User: The target is the tellurite resistance protein TerB from Oscillatoriales.

Target sequence: MKYQEIFDVEITSKQKLTPEEAVAAIVMVAVYANGQPSEEENEEAINIINTQDIFDSYSVDEFQEMIDKITKLLNEEGIGVLFRTAAESITDDLGEIAFQAVAEMVLVDQKIDEDEESFLSQLAEALDISEDVAQDMIDELIDEDEEAFS

Starting minibinder sequence: SEDEELDRIEYRARYEARSAAELFAILIEYFRALKRFLRARGISTRRIRRAYYRLMRPLRRRKRGMTLRELAREVVRALRALRRLFRRMVRE

Structure prediction before any mutation:
């Protein structure tokens, strides 16, 4: 099963994340899920994170410090520990925001491949989001795109 | 006023930014201003957020082959595209 190194890890970091930081961490997990992202892919992930309303009050420095903290955790402890730490820190409401942000990143080309679909399914399960809710969120994003650009 | 705030931010992008990083910071500032104006009216910010992401993606990809002046022009075009969408959303 692809992505087991992310979703089957049970160990958390001693470095704690706030629920908001956990949202950013989950987006970073998604961008690193298939290996080191390109500079463009990393910038796109950071851009998606920075668009979420929960970060509107963050200064440039506070936002960069959060990204640096997450990147350090990823590099020092691995993607699975990063994900599990975030998943155990996140609240239900913010978990849905994190899922939506990842889905937005995946749907940027309005096409989803089998690997991306598998990742989103496993992410939803790990965040305790039902398949019906996850599918509704994806469908709403697709509908919203058609309205914005029609 | 809202128009004065947006005009000042556009001016900084056109005439005062000294780096690509500064131009992208100005773009996020503008985007956050538009979200604030939409929230004051009870209008969802999801459409403007999606538009912002889509405008930013080609800008970040193209910056490698651009001078600062060329990038500033493209950023201002993106700001104005967002402003047009904002006006349409407010009329709806």
């Amino acid at each position: 099963m692809k992505y087991q190194e992310i979703f089957d890890v049970e160990i958390t970091s001693k470095q704690k994340l706030t629920p908001e930081e956990a949202v950013a961490a989950i987006v970073m997990v998604a961008v690193y899920a298939n290996g080191q992202p390109s500079e463009e892919e990393n910038e796109e992930a950071i851009n998606i994170i920075n668009t979420q309303d929960i970060f509107d009050s963050y200064s440039v420095d506070e936002f960069q410090e959060m990204i640096d903290k997450i990147t350090k955790l990823l590099n020092e402890e691995g993607i699975g520990v990063l994900f599990r730490t975030a998943a155990e820190s996140i609240t239900d409401d913010l978990g849905e925001i994190a899922f939506q942000a990842v889905a937005e990143m995946v749907l940027v080309d309005q096409k989803i491949d089998e690997d991306e679909e598998s990742f989103l399914s496993q992410l939803a399960e790990a965040l305790d989001i039902s398949e019906d809710v996850a599918q509704d969120m994806i469908d709403e994003l697709i509908d919203e795109d058609e309205e914005a650009f029609s | 006023s809202e128009d004065e705030e947006l005009d000042r931010i556009e001016y900084r992008a056109r005439y005062e930014a000294r780096s690509a990083a500064e131009l992208f910071a100005i773009l996020i500032e503008y985007f956050r201003a538009l979200k604030r104006f939409l929230r004051a009216r009870g209008i969802s910010t999801r459409r403007i957020r999606r538009a912002y992401y889509r405008l930013m993606r080609p800008l970040r990809r193209r910056k490698r082959g651009m001078t600062l002046r060329e990038l500033a022009r493209e950023v201002v075009r993106a700001l104005r595209a967002l402003r047009r969408l904002f006006r349409r959303m407010v009329r709806e």

Reply: All structures and binding effects discussed here are computed predictions, not measurements.

User: In the first round, what does R46→A do in the binder's third helix?

Reply: Predicted affinity holds steady. R46 lies against the target's E140 and forms salt bridges with E140 and E144, whereas alanine only grazes E144. The binder's R54 also stops packing against the target's D145. These contacts appear dispensable, and the starting design remains the running best.

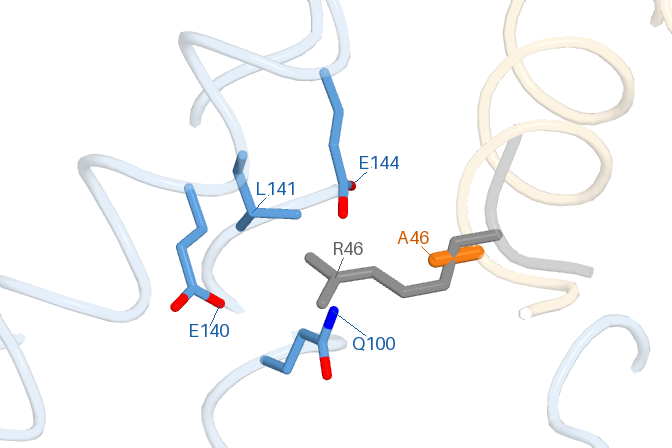
R46→A near the target's Q100, E140, L141 and E144, with the old side chain gray, the new one orange and target residues blue. Each close-up shows one of several predicted models, with close polar atoms joined by dashes; a bond that most other predictions lack is treated as absent in the text.

User: What about R39→Y, in the second helix?

Reply: The two designs are about level by the score, so R39 stays. Arginine pairs with the target's D53 and D56, while tyrosine makes a hydrogen bond to D53. A neutral donor seems an adequate substitute for the charge here.

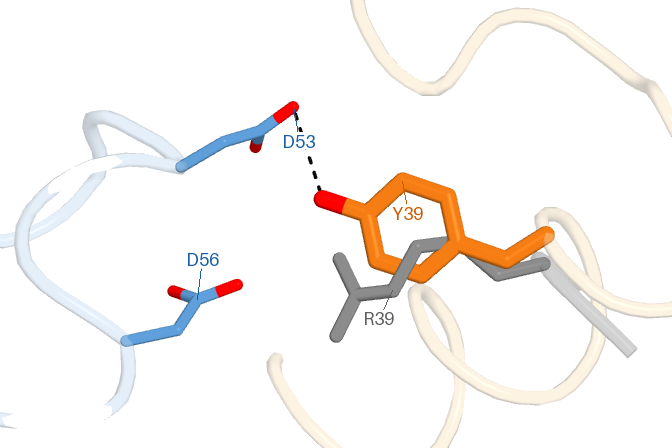
R39→Y beside the target's D53 and D56.

User: How does R32→Y fare on the same helix?

Reply: Predicted affinity falls, and R32 is retained. Arginine donates a hydrogen bond to the target's N50 and rests against D56, forming a salt bridge with it. The tyrosine cannot be placed reliably, so the cause is uncertain, though a rigid ring may fit this polar patch poorly.

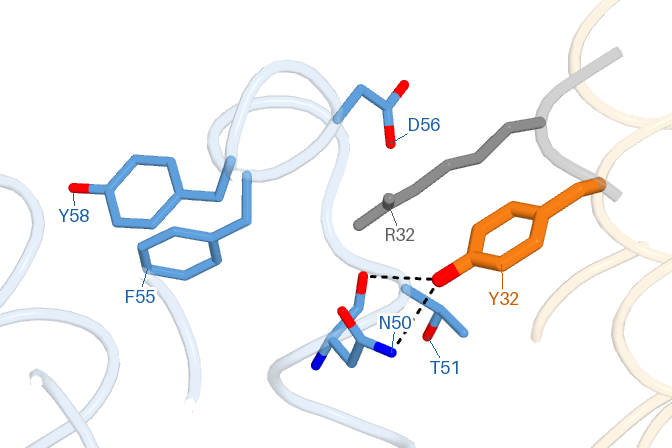
R32→Y with the target's N50, T51, F55, D56 and Y58.

User: What happens with R46→K?

Reply: There is no appreciable change in predicted affinity. Lysine preserves the salt bridge to the target's E140 but not to E144, and elsewhere the binder's R60 settles against the target's N47. As with alanine, nothing suggests that position 46 needs arginine. The running best is unchanged.

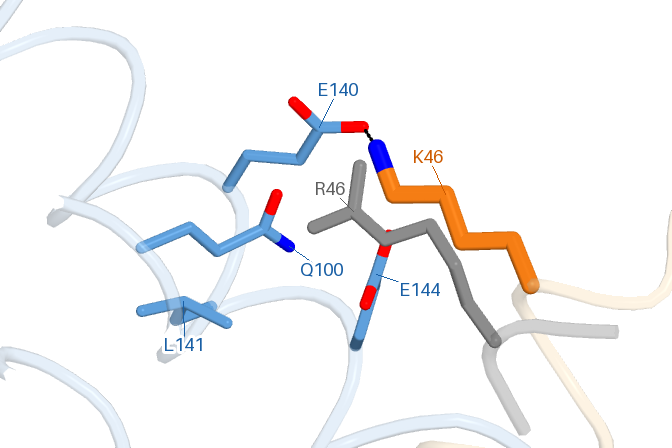
R46→K near the target's Q100, E140, L141 and E144.

User: And R60→I, farther along the third helix?

Reply: Predicted affinity rises sharply, making this the running best. R60 only brushes the target's E43 and N47, but isoleucine nestles among E40, E43, E44 and N47. Even glutamates offer nonpolar surface along their carbon stems, and a compact hydrophobic side chain probably covers it better. Elsewhere, the binder's R50 gains a hydrogen bond to the backbone of target E104, while binder T45 loses its bond to target D53 and binder R54 its packing against target D145.

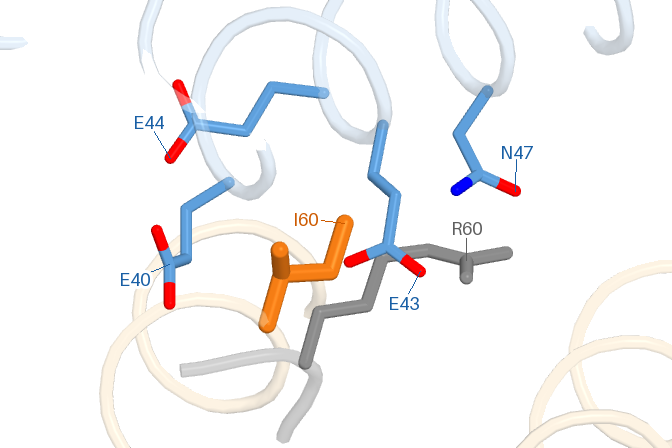
R60→I among the target's E40, E43, E44 and N47.

User: With I60 in place, what does Y52→R do?

Reply: This variant is far inferior by the score, so Y52 stays. Both side chains reach from the third helix to lie against the target's T51, and arginine adds a hydrogen bond to the backbone of N47. The binder's Y53 also gains contact with the target's E44. The contacts do not explain the drop.

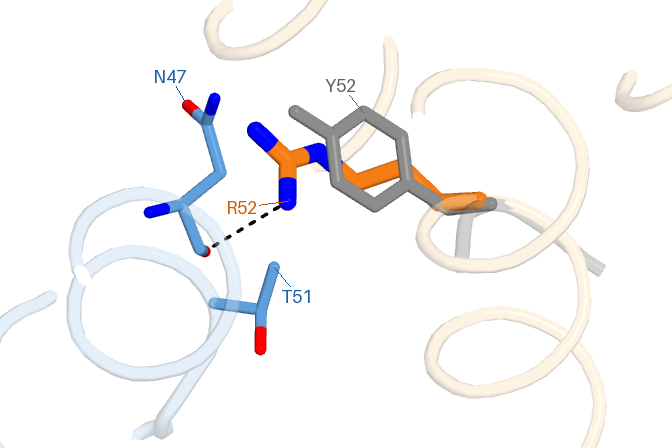
Y52→R beside the target's N47 and T51.

User: How does R39→K compare?

Reply: It roughly ties with the running best and is not carried forward. Lysine keeps the salt bridges to the target's D53 and D56 and adds packing against D53, while the binder's R50 packs against the target's D145. Either positive side chain seems to serve beside these aspartates.

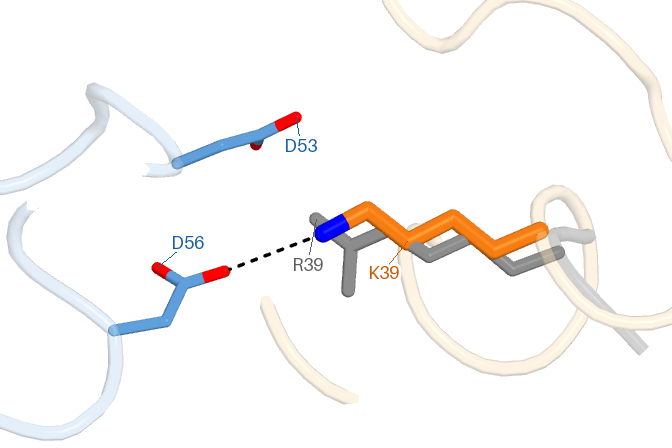
R39→K with the target's D53 and D56.

User: What does R46→A do now that the binder carries I60?

Reply: Predicted affinity is again about the same, and R46 remains. Packing and salt bridges with the target's E140 and E144 give way to a faint touch on E144, and the binder's R64 loses its bridge to the target's E39. Such ion pairs may add little because water solvates the separated charges well.

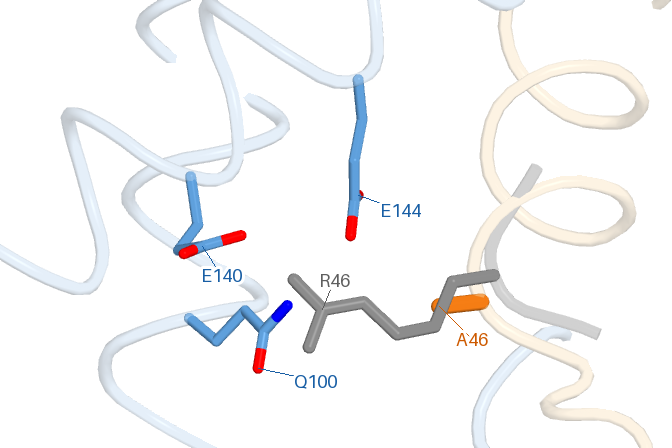
R46→A near the target's Q100, E140 and E144.

User: And R46→Y?

Reply: By the score, it is neither superior nor inferior. The ring trades arginine's salt bridges for packing against the target's E104, L141 and E144. Small, charged and aromatic side chains all appear acceptable here, and the running best stands.

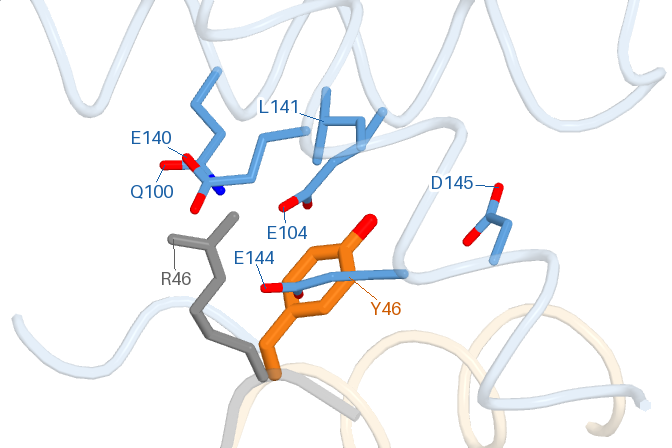
R46→Y with target residues including E104, E140, L141 and E144.

User: What comes of I60→N in the next round?

Reply: Predicted affinity falls, so I60 is kept. Isoleucine fits against the target's E40, E43, E44 and N47, whereas asparagine merely skims the glutamates. The binder's R50 also swaps its backbone hydrogen bond with target E104 for a salt bridge with E144. Asparagine is fairly close in size but polar, which supports the inference that this site rewards nonpolar packing.

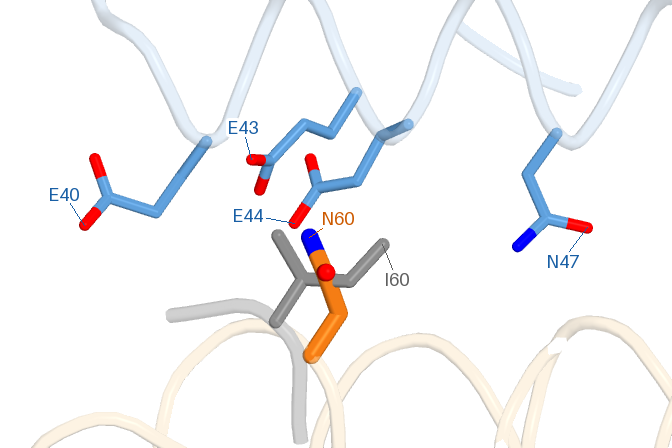
I60→N among the target's E40, E43, E44 and N47.

User: What does the charge reversal R64→D do?

Reply: It leaves predicted affinity essentially unchanged, and R64 stays. This binder loop residue loses its salt bridges to the target's E39 and E40 and puts a negative charge near E40, while the binder's I28 gains contact with the target's N50. Loop flexibility may soften the repulsion.

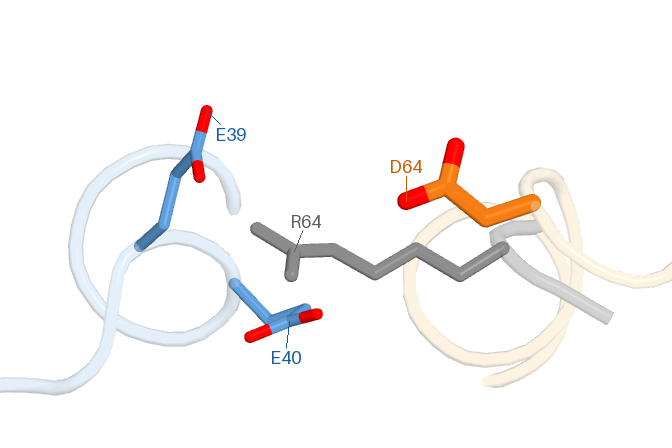
R64→D beside the target's E39 and E40.

User: How about R57→V, in the third helix?

Reply: The variant is superior by the score and becomes the running best. Valine keeps the packing against the target's E44 and V108 while giving up salt bridges to E44 and D109. It may suit the nonpolar V108 without the cost of partly burying a charge.

Other shifts could contribute. The binder's I28 and R50 gain packing against the target's T51 and E144, respectively, and binder R47 bonds to the backbone of target E147. Binder R50 loses its backbone bond to target E104, and binder R54 its bridge to target D145.

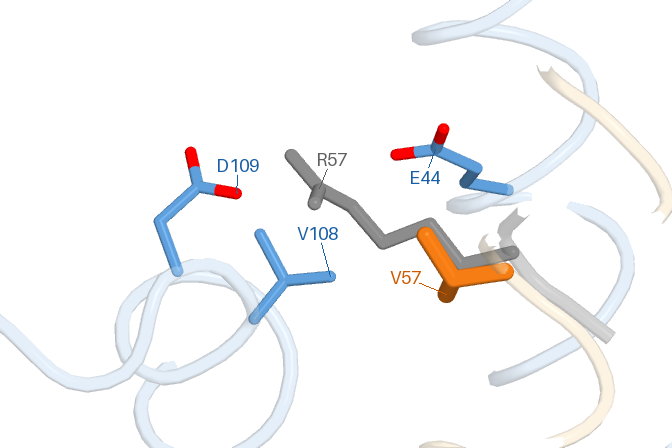
R57→V with the target's E44, V108 and D109.

User: With V57 and I60 carried forward, what does Y52→H do?

Reply: Predicted affinity hardly moves, and Y52 is retained. Tyrosine lies against the target's N47 and T51 and hydrogen-bonds to N47, whereas histidine scarcely reaches T51. Contacts come and go elsewhere, and gains such as binder T45 bonding to target D53 may compensate. Given the arginine result, position 52 may accept a ring more readily than a long, charged chain.

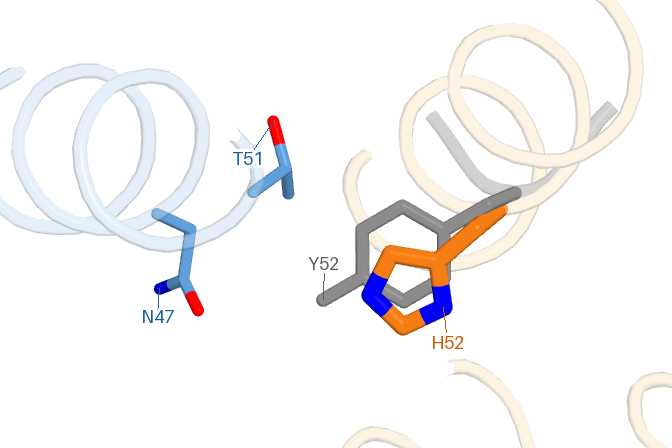
Y52→H beside the target's N47 and T51.

User: What is the effect of R32→E?

Reply: The result is comparable by the score, so R32 stays. Glutamate gives up the hydrogen bonds to the target's N50 and sets a like charge beside D56, arginine's salt-bridge partner. The binder's I28, F31 and K35 also lose contacts with the target's T51. New packing from binder R49 onto T51, and bonds from binder R50 to the target backbone at E104 and L107, may offset this. Lost arginine contacts alone are thus a doubtful explanation for R32→Y, although the backgrounds differ.

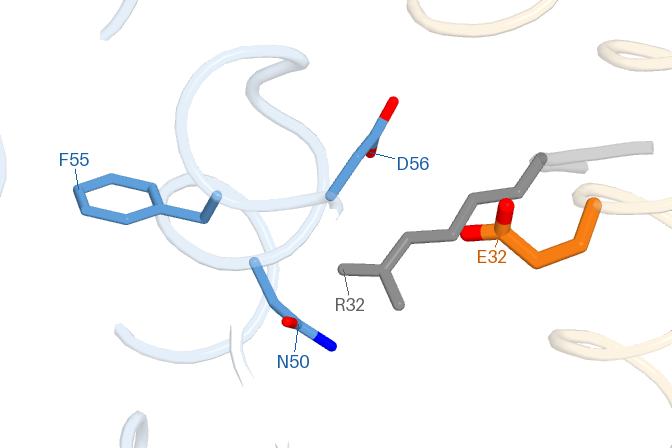
R32→E near the target's N50, F55 and D56.

User: And the neighboring substitution, F31→L?

Reply: Predicted affinity rises, and L31 joins the running best. Both side chains rest against the target's T51, so that contact alone does not explain the gain. The smaller leucine may let the second helix seat differently: binder I28 shifts from target T51 to N50, and binder R32 trades a backbone bond at target N50 for one at Y58. Binder T45 also bonds to target D53, while binder R46 stops packing against target E140.

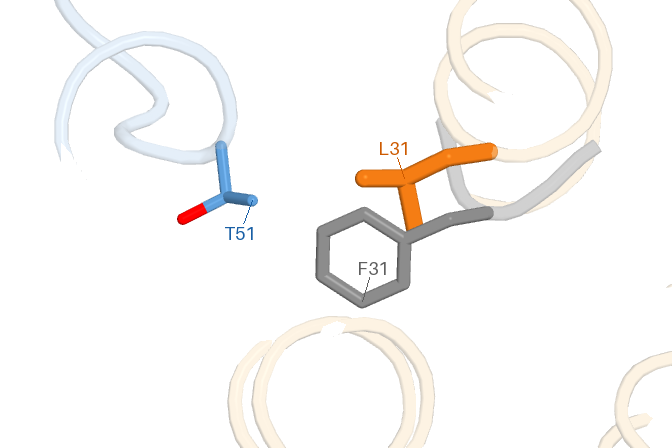
F31→L beside the target's T51.

User: What does K35→N do, one helical turn away?

Reply: Predicted affinity falls steeply, and K35 is kept. Lysine bonds to the backbone of the target's T51, bridges D53 and D56, and lies along D56. Asparagine manages only a hydrogen bond to D56, probably lacking both the reach and the charge for the rest. The binder's R49 also loses its bond to target T51, and binder Y53 its packing against target N47. New hydrogen bonds from binder R46 and Y52 evidently do not compensate.

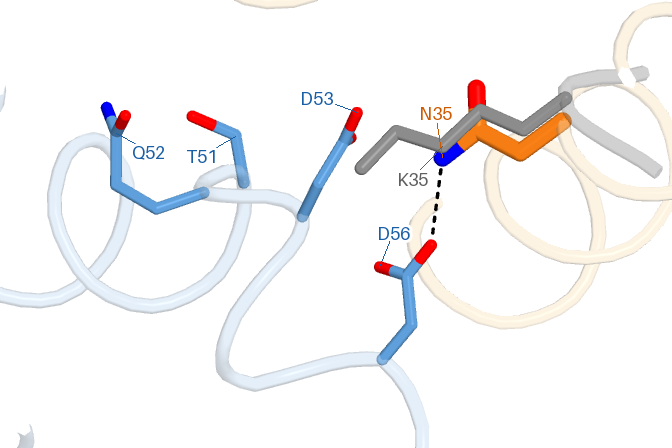
K35→N with the target's T51, Q52, D53 and D56.

User: Which design is best overall?

Reply: The F31→L/R57→V/R60→I variant, which is far superior to the start by the score and has a confidently predicted interface.

Its sequence: SEDEELDRIEYRARYEARSAAELFAILIEYLRALKRFLRARGISTRRIRRAYYRLMVPLIRRKRGMTLRELAREVVRALRALRRLFRRMVRE

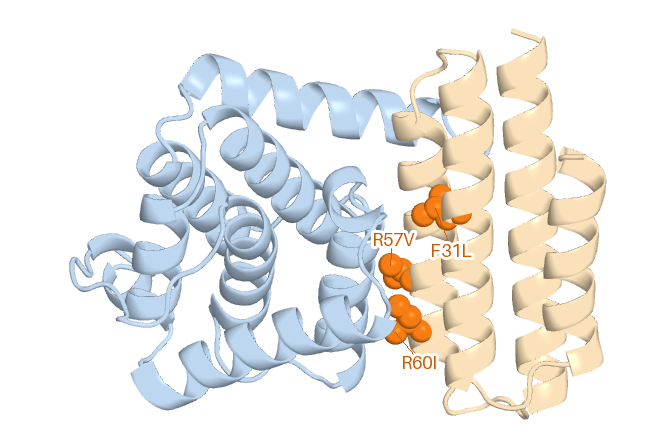
The whole complex, with the target pale blue, the binder pale orange and the F31→L/R57→V/R60→I side chains as orange spheres.

User: What does this target want from a binder?

Reply: Although the site is strongly acidic, the predictions favor compact hydrophobic side chains at three binder positions: I60 against the target's E40, E43, E44 and N47, V57 against its E44 and V108, and L31 against its T51. They favor a long, positive side chain most clearly at binder position 35, where lysine engages the target's T51, D53 and D56. The binder's R49, R50 and Y53 also make extensive modelled contacts, though no substitution tests them.

The predictions favor keeping a ring at binder position 52, and avoiding arginine at 52, 57 and 60, asparagine at 35 and 60, and tyrosine at 32. Positions 39, 46 and 64 tolerate every replacement tried, so a modelled salt bridge alone is weak evidence that a residue matters.